The binder covers a patch of strands and adjoining loops on an EF-Tu-like translation elongation factor GTPase from Paenibacillus, possibly a single domain of that protein. The patch mixes nonpolar side chains with polar and charged ones.

The target sequence is: MFTIEVEDVFEAQGKGGVIAGRILNNSSILKVGDNLISSEDDGVSIPVKQIQLMNYEVGIQNIKHIGILTNVSVTSLREHVGKRLHKK

The starting binder, a nanobody, is: QVQLQESGGGLVQAGGSLRLSCAASGRISSNGAMGWFRQAPGKEREFVAAVNEAFDLTYYADSVKGRFTISRDNAKNTVFLQMNSLKPEDTAVYYCAGKEYFFSLDKSNAYEYWGKGTQVTVSS

Computed backbone of the complex, before any changes:
């Protein structure tokens, strides 16, 4: 399972919305081409276009934060701020 | 330790333009951000704009959106603030700031590196 809490969202000029998330569960790997879904809204599917992991310390096993570029508008992404998304 | 140096401030008539520059002495992570804050006399320091390299992300305060444009030159570790349609209310000391993560872009206490500031004065 891969789960994040959405902390904030930003517009990437000409590309779509970026999710700034805190990783809650990374027992599976999120990849470009995957979709994020909401437990609270079955109609939500957010395509992952680019991933940026934040490395802490000397090891990648301590990654707590992730940036995710999507093609979804920042307006639509704002509905998820403070909520969880997970890999389908 | 990254040091930041602003330039380009000055006196300008209302409706005019200025371009601020901020040179960093070293590289801030592509996951980080550089941005601008400003402080008018007797007011709290307020967020103006920020940019992140990894996503080519720009973020603006509502009060400057559409008038100001932030950009960067990664080869020179330099960030620019193009200020158009200036108003007397834009009068402030403008500070360049930097951080190693792009979260909390509009929170001054989340920024690790600060310049000394450059004065912008907009006359009526």
């Amino acid at each position: 399972m891969f789960t994040i809490e959405v902390e904030d969202v930003f517009e990437a000029q000409g590309k779509g919305g970026v999710i700034a998330g805190r990783i809650l569960n990374n027992s599976s790997i999120l990849k470009v081409g995957d979709n994020l879904i909401s437990s609270e809204d079955d109609g939500v599917s957010i395509p992952v276009k680019q991933i940026q992991l934040m490395n802490y310390e000397v090891g990648i096993q301590n990654i707590k934060h992730i940036g995710i570029l999507t093609n979804v508008s920042v307006t639509s992404l704002r509905e998820h701020v403070g909520k969880r998304l997970h890999k389908k | 330790q990254v040091q930041l140096q602003e330039s380009g401030g000055g006196l300008v008539q209302a409706g005019g333009s200025l371009r601020l520059s901020c040179a960093a002495s070293g590289r801030i992570s592509s996951n980080g951000a550089m941005g601008w804050f400003r402080q008018a006399p007797g007011k709290e320091r307020e967020f103006v704009a920020a940019v992140n390299e990894a996503f080519d992300l720009t973020y603006y305060a509502d009060s400057v959106k559409g008038r100001f444009t932030i950009s960067r030159d990664n080869a020179k570790n330099t960030v620019f603030l193009q200020m158009n349609s200036l108003k007397p209310e834009d009068t402030a000391v403008y500070y360049c700031a930097g951080k190693e993560y792009f979260f909390s872009l509009d929170k001054s206490n989340a920024y690790e590196y600060w310049g000394k500031g450059t004065q912008v004065t907009v006359s009526s």

All structures and outcomes here come from computation, not experiment. Residues are numbered sequentially along each chain, without an antibody numbering scheme. Each candidate is built on and compared with the template, the best design so far.

## Positions 101, 103 and 105

Would changing tyrosine 101 to histidine, phenylalanine 103 to methionine and leucine 105 to tyrosine impair recognition of the target?

Yes, predicted recognition suffers. In the template, these CDR3 residues meet the target at Met54 and Tyr56, at Ala20 and His65, and at Phe10, respectively. The candidate cannot be placed reliably, and no single substitution can take the blame.

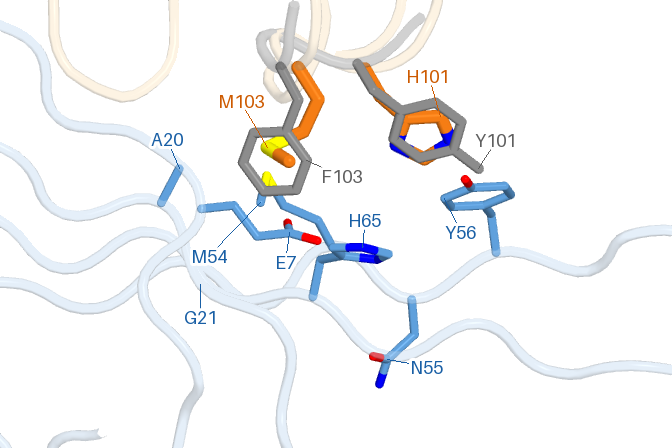
Phenylalanine 103 to methionine and tyrosine 101 to histidine near target Ala20, Met54, Tyr56 and His65, with old side chains gray, new ones orange and target residues blue. Here and below, any dashes link polar atoms that lie close in one sampled model; some don't hold up in repeat predictions, and the text doesn't count them.

## Position 105

Is it true that leucine 105 to tyrosine, on its own, strengthens binding?

No, predicted binding weakens. The leucine rests against target Phe10, while tyrosine leaves the binder's position uncertain. A longer, rigid ring with a hydroxyl may fit this nonpolar contact poorly.

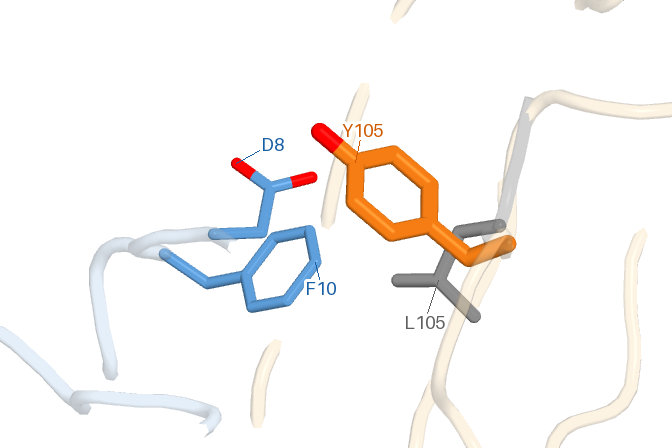
Leucine 105 to tyrosine, laid onto the earlier design's pose, beside target Asp8 and Phe10.

## Position 101

Does tyrosine 101 to asparagine improve binding, or is it a liability?

It improves predicted binding, and this candidate becomes the template. The tyrosine lies against target Met54 and Tyr56, which the small, polar asparagine only grazes. The ring seems dispensable, though the contacts do not explain the gain.

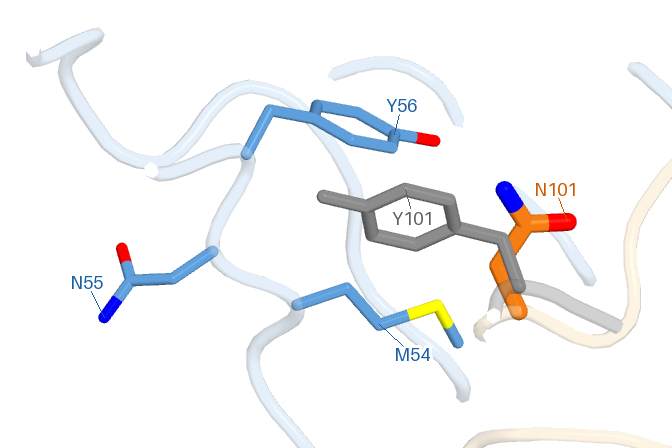
Tyrosine 101 to asparagine near target Met54, Asn55 and Tyr56.

## Position 103

Should a candidate with phenylalanine 103 to tyrosine bind worse than the template?

Yes, it is expected to bind worse. The phenylalanine now sits among target Glu7, Ala20, Gly21, Met54 and His65, and tyrosine gives no dependable arrangement. The added hydroxyl may lack room or a hydrogen-bonding partner.

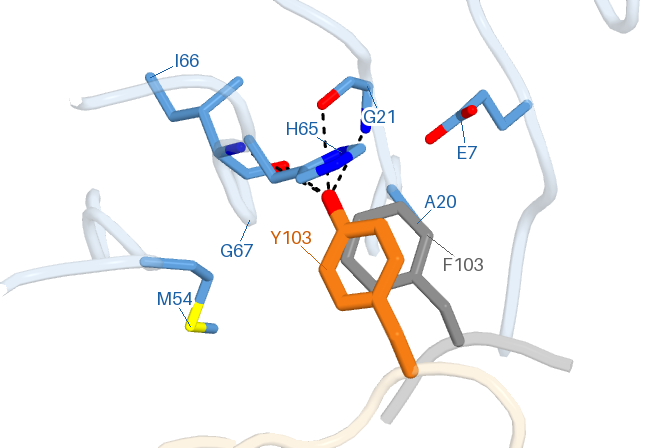
Phenylalanine 103 to tyrosine among target Glu7, Ala20, Gly21, Met54 and His65.

## Positions 31, 57 and 103

Would asparagine 31 to aspartate, leucine 57 to alanine and phenylalanine 103 to leucine be a step backward?

No, they are a predicted step forward, and all three enter the template. In CDR1, residue 31 trades contact with target Met54 for a hydrogen bond to Gln52. In CDR2, residue 57 leaves target Phe10 and just brushes Ala12 and Lys15. Leu103 keeps target Ala20, Met54 and His65 but gives up Glu7 and Gly21.

The binder's Phe55 gains target Ile51, Ile68 and a backbone hydrogen bond to Lys15. Its Ala54 loses a backbone bond to Gln50, and its Phe102 loses Phe10 and Ala20. The interface seems to resettle, so the credit belongs to the set.

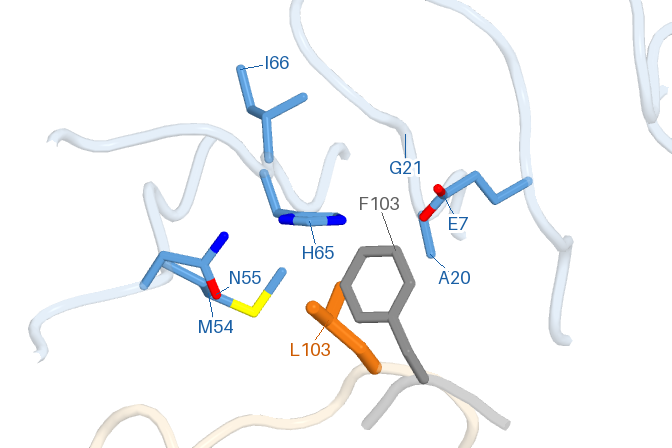
Phenylalanine 103 to leucine near target Ala20, Met54 and His65.

## Position 55

Would phenylalanine 55 to tryptophan tighten or loosen the grip on the target?

It loosens the predicted grip considerably. Both rings touch target Val18, Gln50, Ile51, Gln52, Gly67, Ile68 and Leu69, and tryptophan adds a hydrogen bond to Gln50. However, binder residues 55 and 56 both lose backbone hydrogen bonds to target Lys15, although Ala57 settles against it. The larger ring may nudge CDR2 out of position.

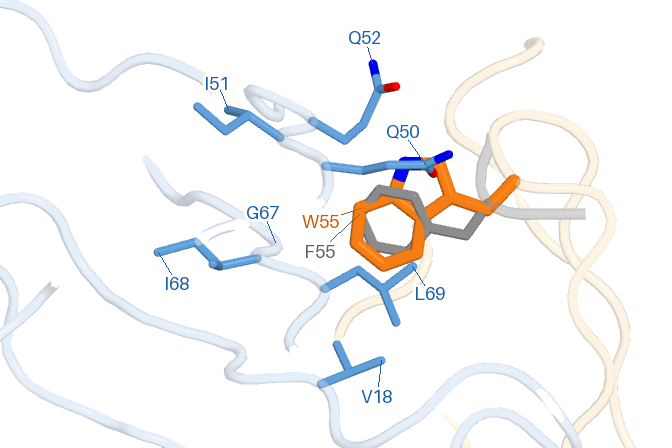
Phenylalanine 55 to tryptophan against target Val18, Gln50, Gln52 and Leu69.

## Positions 31, 105 and 106

Would aspartate 31 to glutamate, leucine 105 to serine and aspartate 106 to threonine impair recognition?

Yes, severely, according to the prediction. In the template, Asp31 hydrogen-bonds to target Gln52, Leu105 touches Phe10, and Asp106 sits near the similarly charged Asp8. The candidate has no trustworthy placement. Losing the nonpolar leucine may outweigh any relief of repulsion, but the effects cannot be separated.

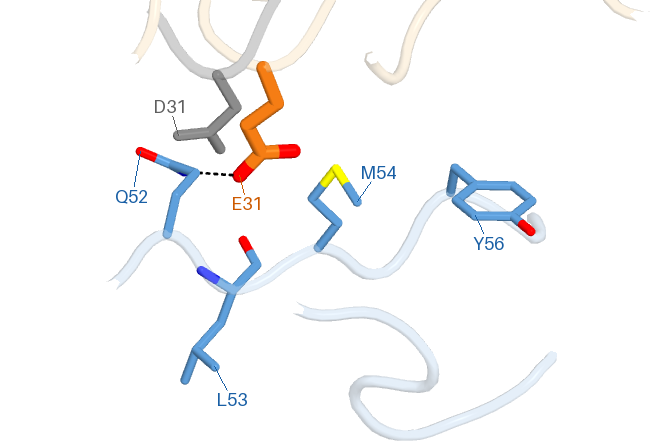
Aspartate 31 to glutamate near target Gln52, Leu53, Met54 and Tyr56.

## Positions 31, 103 and 112

Is it true that aspartate 31 to asparagine, leucine 103 to phenylalanine and glutamate 112 to aspartate strengthen binding?

No, computed binding is weaker. Asn31 keeps the bond to target Gln52, touches Met54 and adds a hydrogen bond to the Leu53 backbone. Phe103 regains target Glu7 and Gly21, while residue 112 in CDR3 makes no lasting contact in either form. The contacts grow richer, so they do not account for the decline.

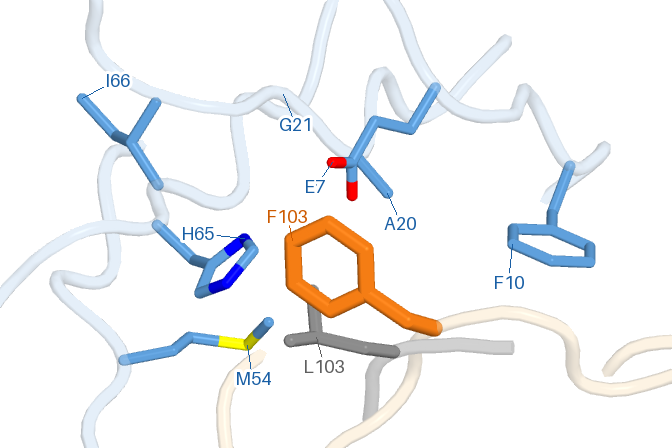
Leucine 103 to phenylalanine among target Glu7, Ala20, Gly21, Met54 and His65.

## Position 52

Does asparagine 52 to leucine help binding, or is it a liability?

It helps in the model, and the template adopts it. The CDR2 asparagine has no stable partner on the target, whereas leucine reaches Phe10. The binder's Phe102 also returns to Phe10, and its Ser104 gains a backbone hydrogen bond to Asp8. Covering the target's aromatic ring with nonpolar side chains plausibly outweighs the losses: binder Asp56 lets go of Lys15, and Tyr59 of Glu11 and Ala12.

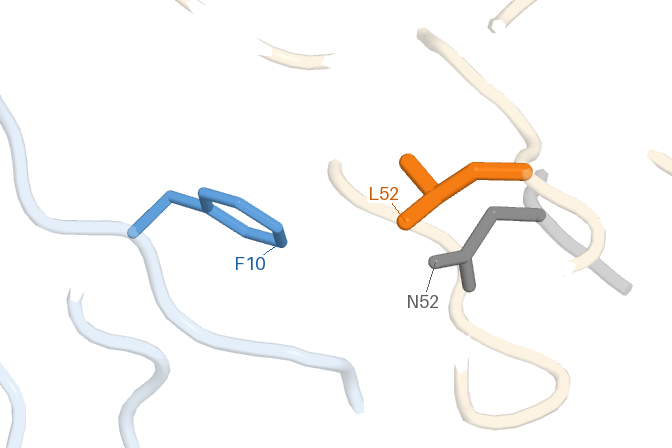
Asparagine 52 to leucine beside target Phe10.

## Position 102

Should a candidate with phenylalanine 102 to glutamate bind worse than the template?

Yes, it is predicted to bind far worse. This CDR3 ring spans target Phe10, Gln52, Met54 and Gly67, and with glutamate no convincing complex emerges. Burying a charge on this largely nonpolar surface is probably costly, as is losing the ring.

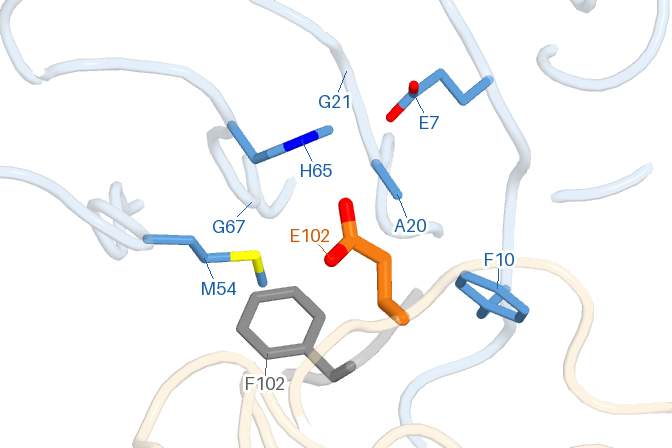
Phenylalanine 102 to glutamate near target Phe10, Ala20, Met54 and Gly67.

## Positions 55, 103 and 104

Would phenylalanine 55 to histidine, leucine 103 to lysine and serine 104 to asparagine be a step backward?

Yes, a large one in the prediction. In the template, Phe55 covers the patch around target Val18 and Leu69, Leu103 touches Met54 and His65, and the Ser104 backbone bonds to Asp8. The candidate's placement is unresolved. Making two nonpolar contacts polar or charged is a likely cause, though neither is tested alone.

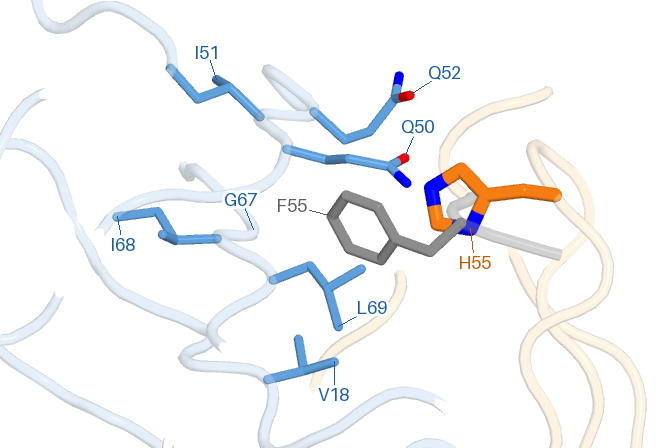
Phenylalanine 55 to histidine, laid onto the earlier design's pose, near target Val18, Gln50, Gln52 and Leu69.

## Position 112

Would glutamate 112 to aspartate, by itself, tighten or loosen the grip?

It loosens the modelled grip sharply. Neither side chain holds a contact with the target, so any effect appears indirect. The binder's Thr58 switches its backbone pairing from target Gln13 to Glu11, Tyr60 leaves Gln13, and Ala54 leaves Gln52. Binder Ser30 gains a backbone bond to Gln52, while Lys65 approaches the target's likewise positive Arg78. Why a shorter side chain should cause this shift is unclear.

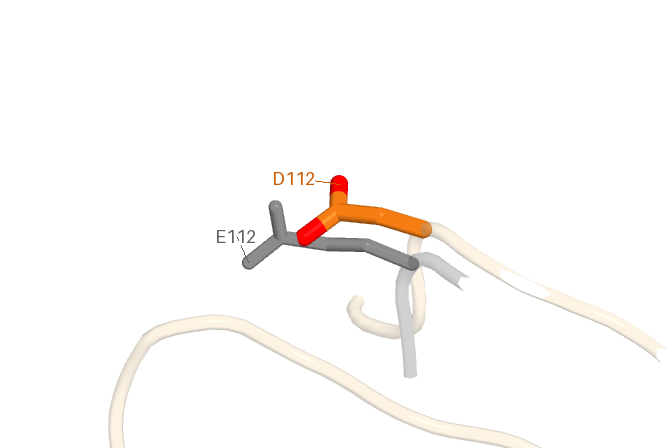
Glutamate 112 to aspartate, with no target residue close enough to be drawn.

## Position 108

Would serine 108 to alanine impair recognition?

No, predicted recognition holds about steady, and the template keeps serine. This CDR3 position makes no sustained contact with the target either way, so the hydroxyl seems to matter little.

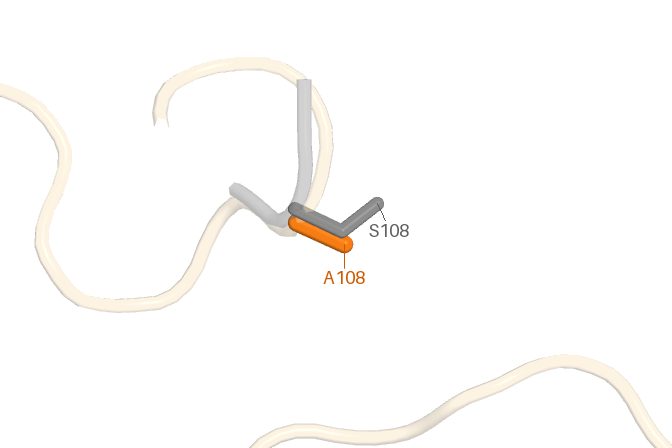
Serine 108 to alanine, with no target residue near enough to be shown.

## Positions 55, 59 and 102

Is it true that phenylalanine 55 to valine, tyrosine 59 to proline and phenylalanine 102 to threonine strengthen binding?

No, predicted binding is much weaker. Three rings disappear together: Phe55 from the patch around target Val18, and Tyr59 and Phe102 from Phe10. The candidate finds no reliable position. Smaller side chains probably leave gaps, and proline may also distort the CDR2 backbone.

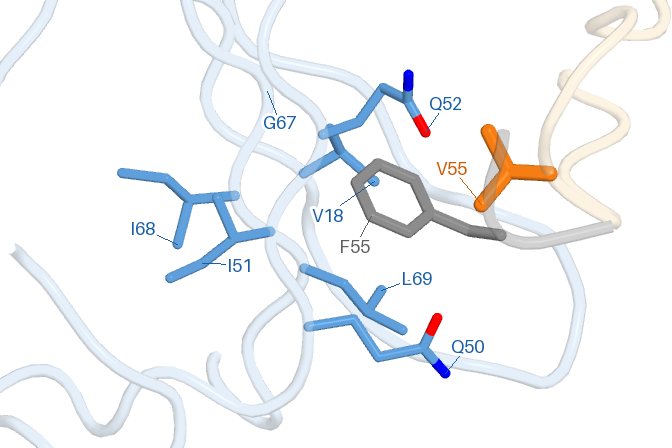
Phenylalanine 55 to valine, laid onto the earlier design's pose, near target Val18, Gln50, Gln52 and Leu69.

## Positions 104, 110 and 112

Do serine 104 to tyrosine, alanine 110 to glutamate and glutamate 112 to aspartate improve binding, or are they a liability?

They improve predicted binding, and all three join the template. Tyr104 keeps the backbone bond to target Asp8, lies against Glu7 and Asp8, and adds a hydrogen bond to Glu7. CDR3 residues 110 and 112 have no steady contacts before or after. Tyrosine is a plausible contributor, since its hydroxyl suits an acidic partner, but it is not tested alone. Asp112, harmful by itself, is carried along in this combination.

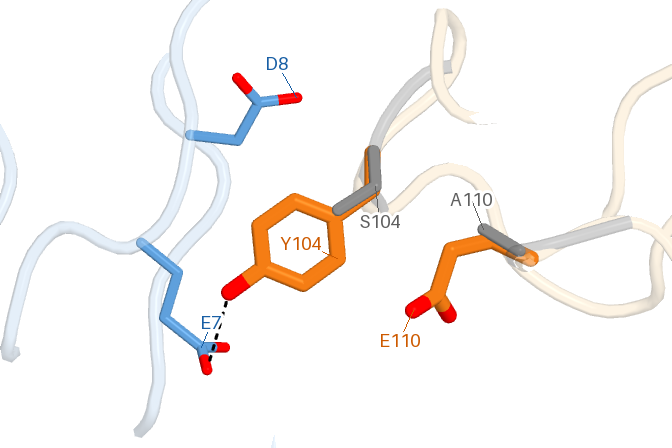
Serine 104 to tyrosine and alanine 110 to glutamate, with target Glu7 and Asp8.

## Positions 31, 103 and 104

Should a candidate with aspartate 31 to asparagine, leucine 103 to phenylalanine and tyrosine 104 to serine bind worse than the template?

Yes, far worse by the calculation. Ser104 gives up the tyrosine's hold on target Glu7 and Asp8. Asn31 still bonds to target Gln52 but loses the aspartate's bond to the Asn55 backbone, while Phe103 adds Glu7 and Gly21. The binder's Phe55 slips from Ile51 and Ile68, and Thr58 again switches from Gln13 to Glu11. The result supports the three template residues as a group.

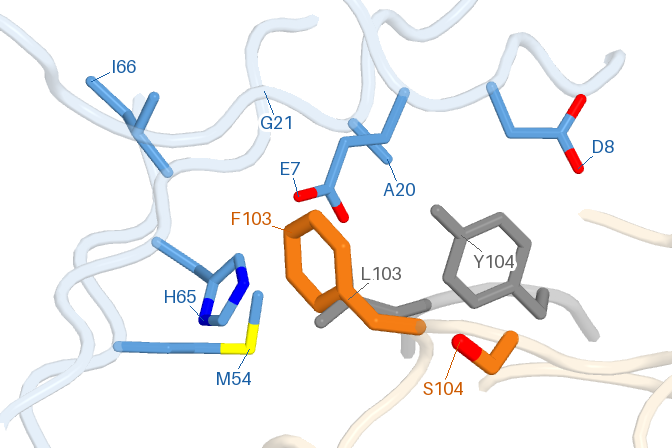
Leucine 103 to phenylalanine and tyrosine 104 to serine near target Glu7, Asp8, Ala20, Met54 and His65.

## Position 58

Would threonine 58 to lysine be a step backward?

No, the prediction is closer to standing still, and threonine stays. This CDR2 residue pairs backbone to backbone with target Gln13, which lysine does equally well. The binder's Asp106 no longer sits close to target Asp8, with no evident benefit.

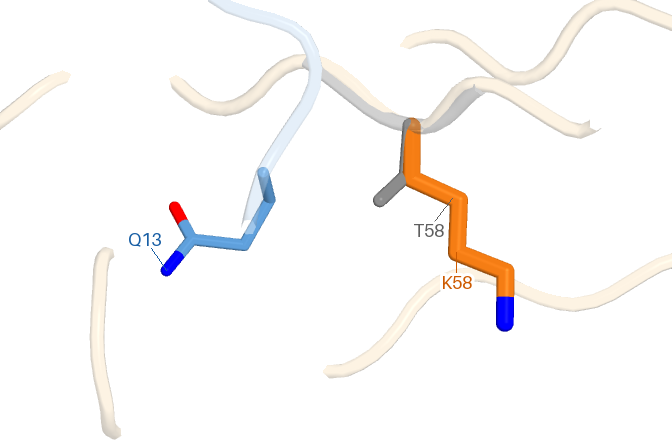
Threonine 58 to lysine beside target Gln13.

## What the target wants from a binder

The best design overall is: QVQLQESGGGLVQAGGSLRLSCAASGRISSDGAMGWFRQAPGKEREFVAAVLEAFDATYYADSVKGRFTISRDNAKNTVFLQMNSLKPEDTAVYYCAGKENFLYLDKSNEYDYWGKGTQVTVSS

It differs from the start by Asp31, Leu52, Ala57, Asn101, Leu103, Tyr104, Glu110 and Asp112. It is predicted to bind far better, and its interface is modelled with confidence.

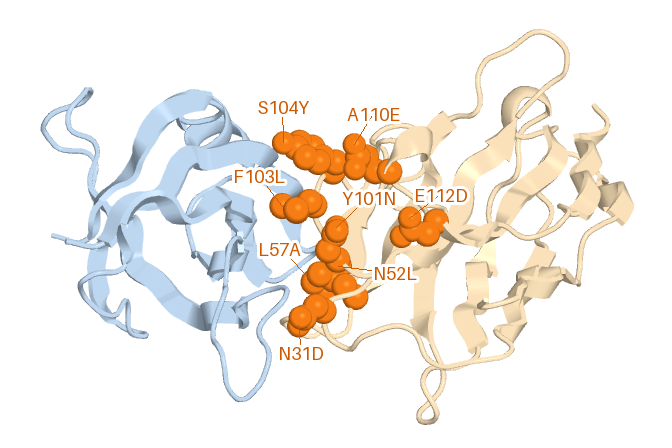
The whole final complex, with the target pale blue, the binder pale orange and side chains that differ from the start as orange spheres.

The predictions favor a nonpolar center. The binder's Phe55 covers the patch around target Val18 and Leu69, while its Leu52, Tyr59, Phe102 and Leu105 gather around target Phe10. Leucine at binder position 103, against Ala20, Met54 and His65, fares better than phenylalanine in the combinations tried, and position 101 does better with asparagine than tyrosine.

Around that center, they favor polar links. Binder Asp31 bonds to target Gln52 and the Asn55 backbone, and Tyr104 to Glu7 and Asp8. The backbone at 58 pairs with target Gln13, which framework Tyr60 also touches, and framework Lys65 forms a salt bridge with Glu11.

They argue against tryptophan at binder position 55, tyrosine at 103 or 105, glutamate at 102, and combinations that swap the central nonpolar residues for small or polar ones. Positions 58 and 108 tolerate the substitutions tried, but position 112 shows that even a residue away from the target can matter, depending on what accompanies it.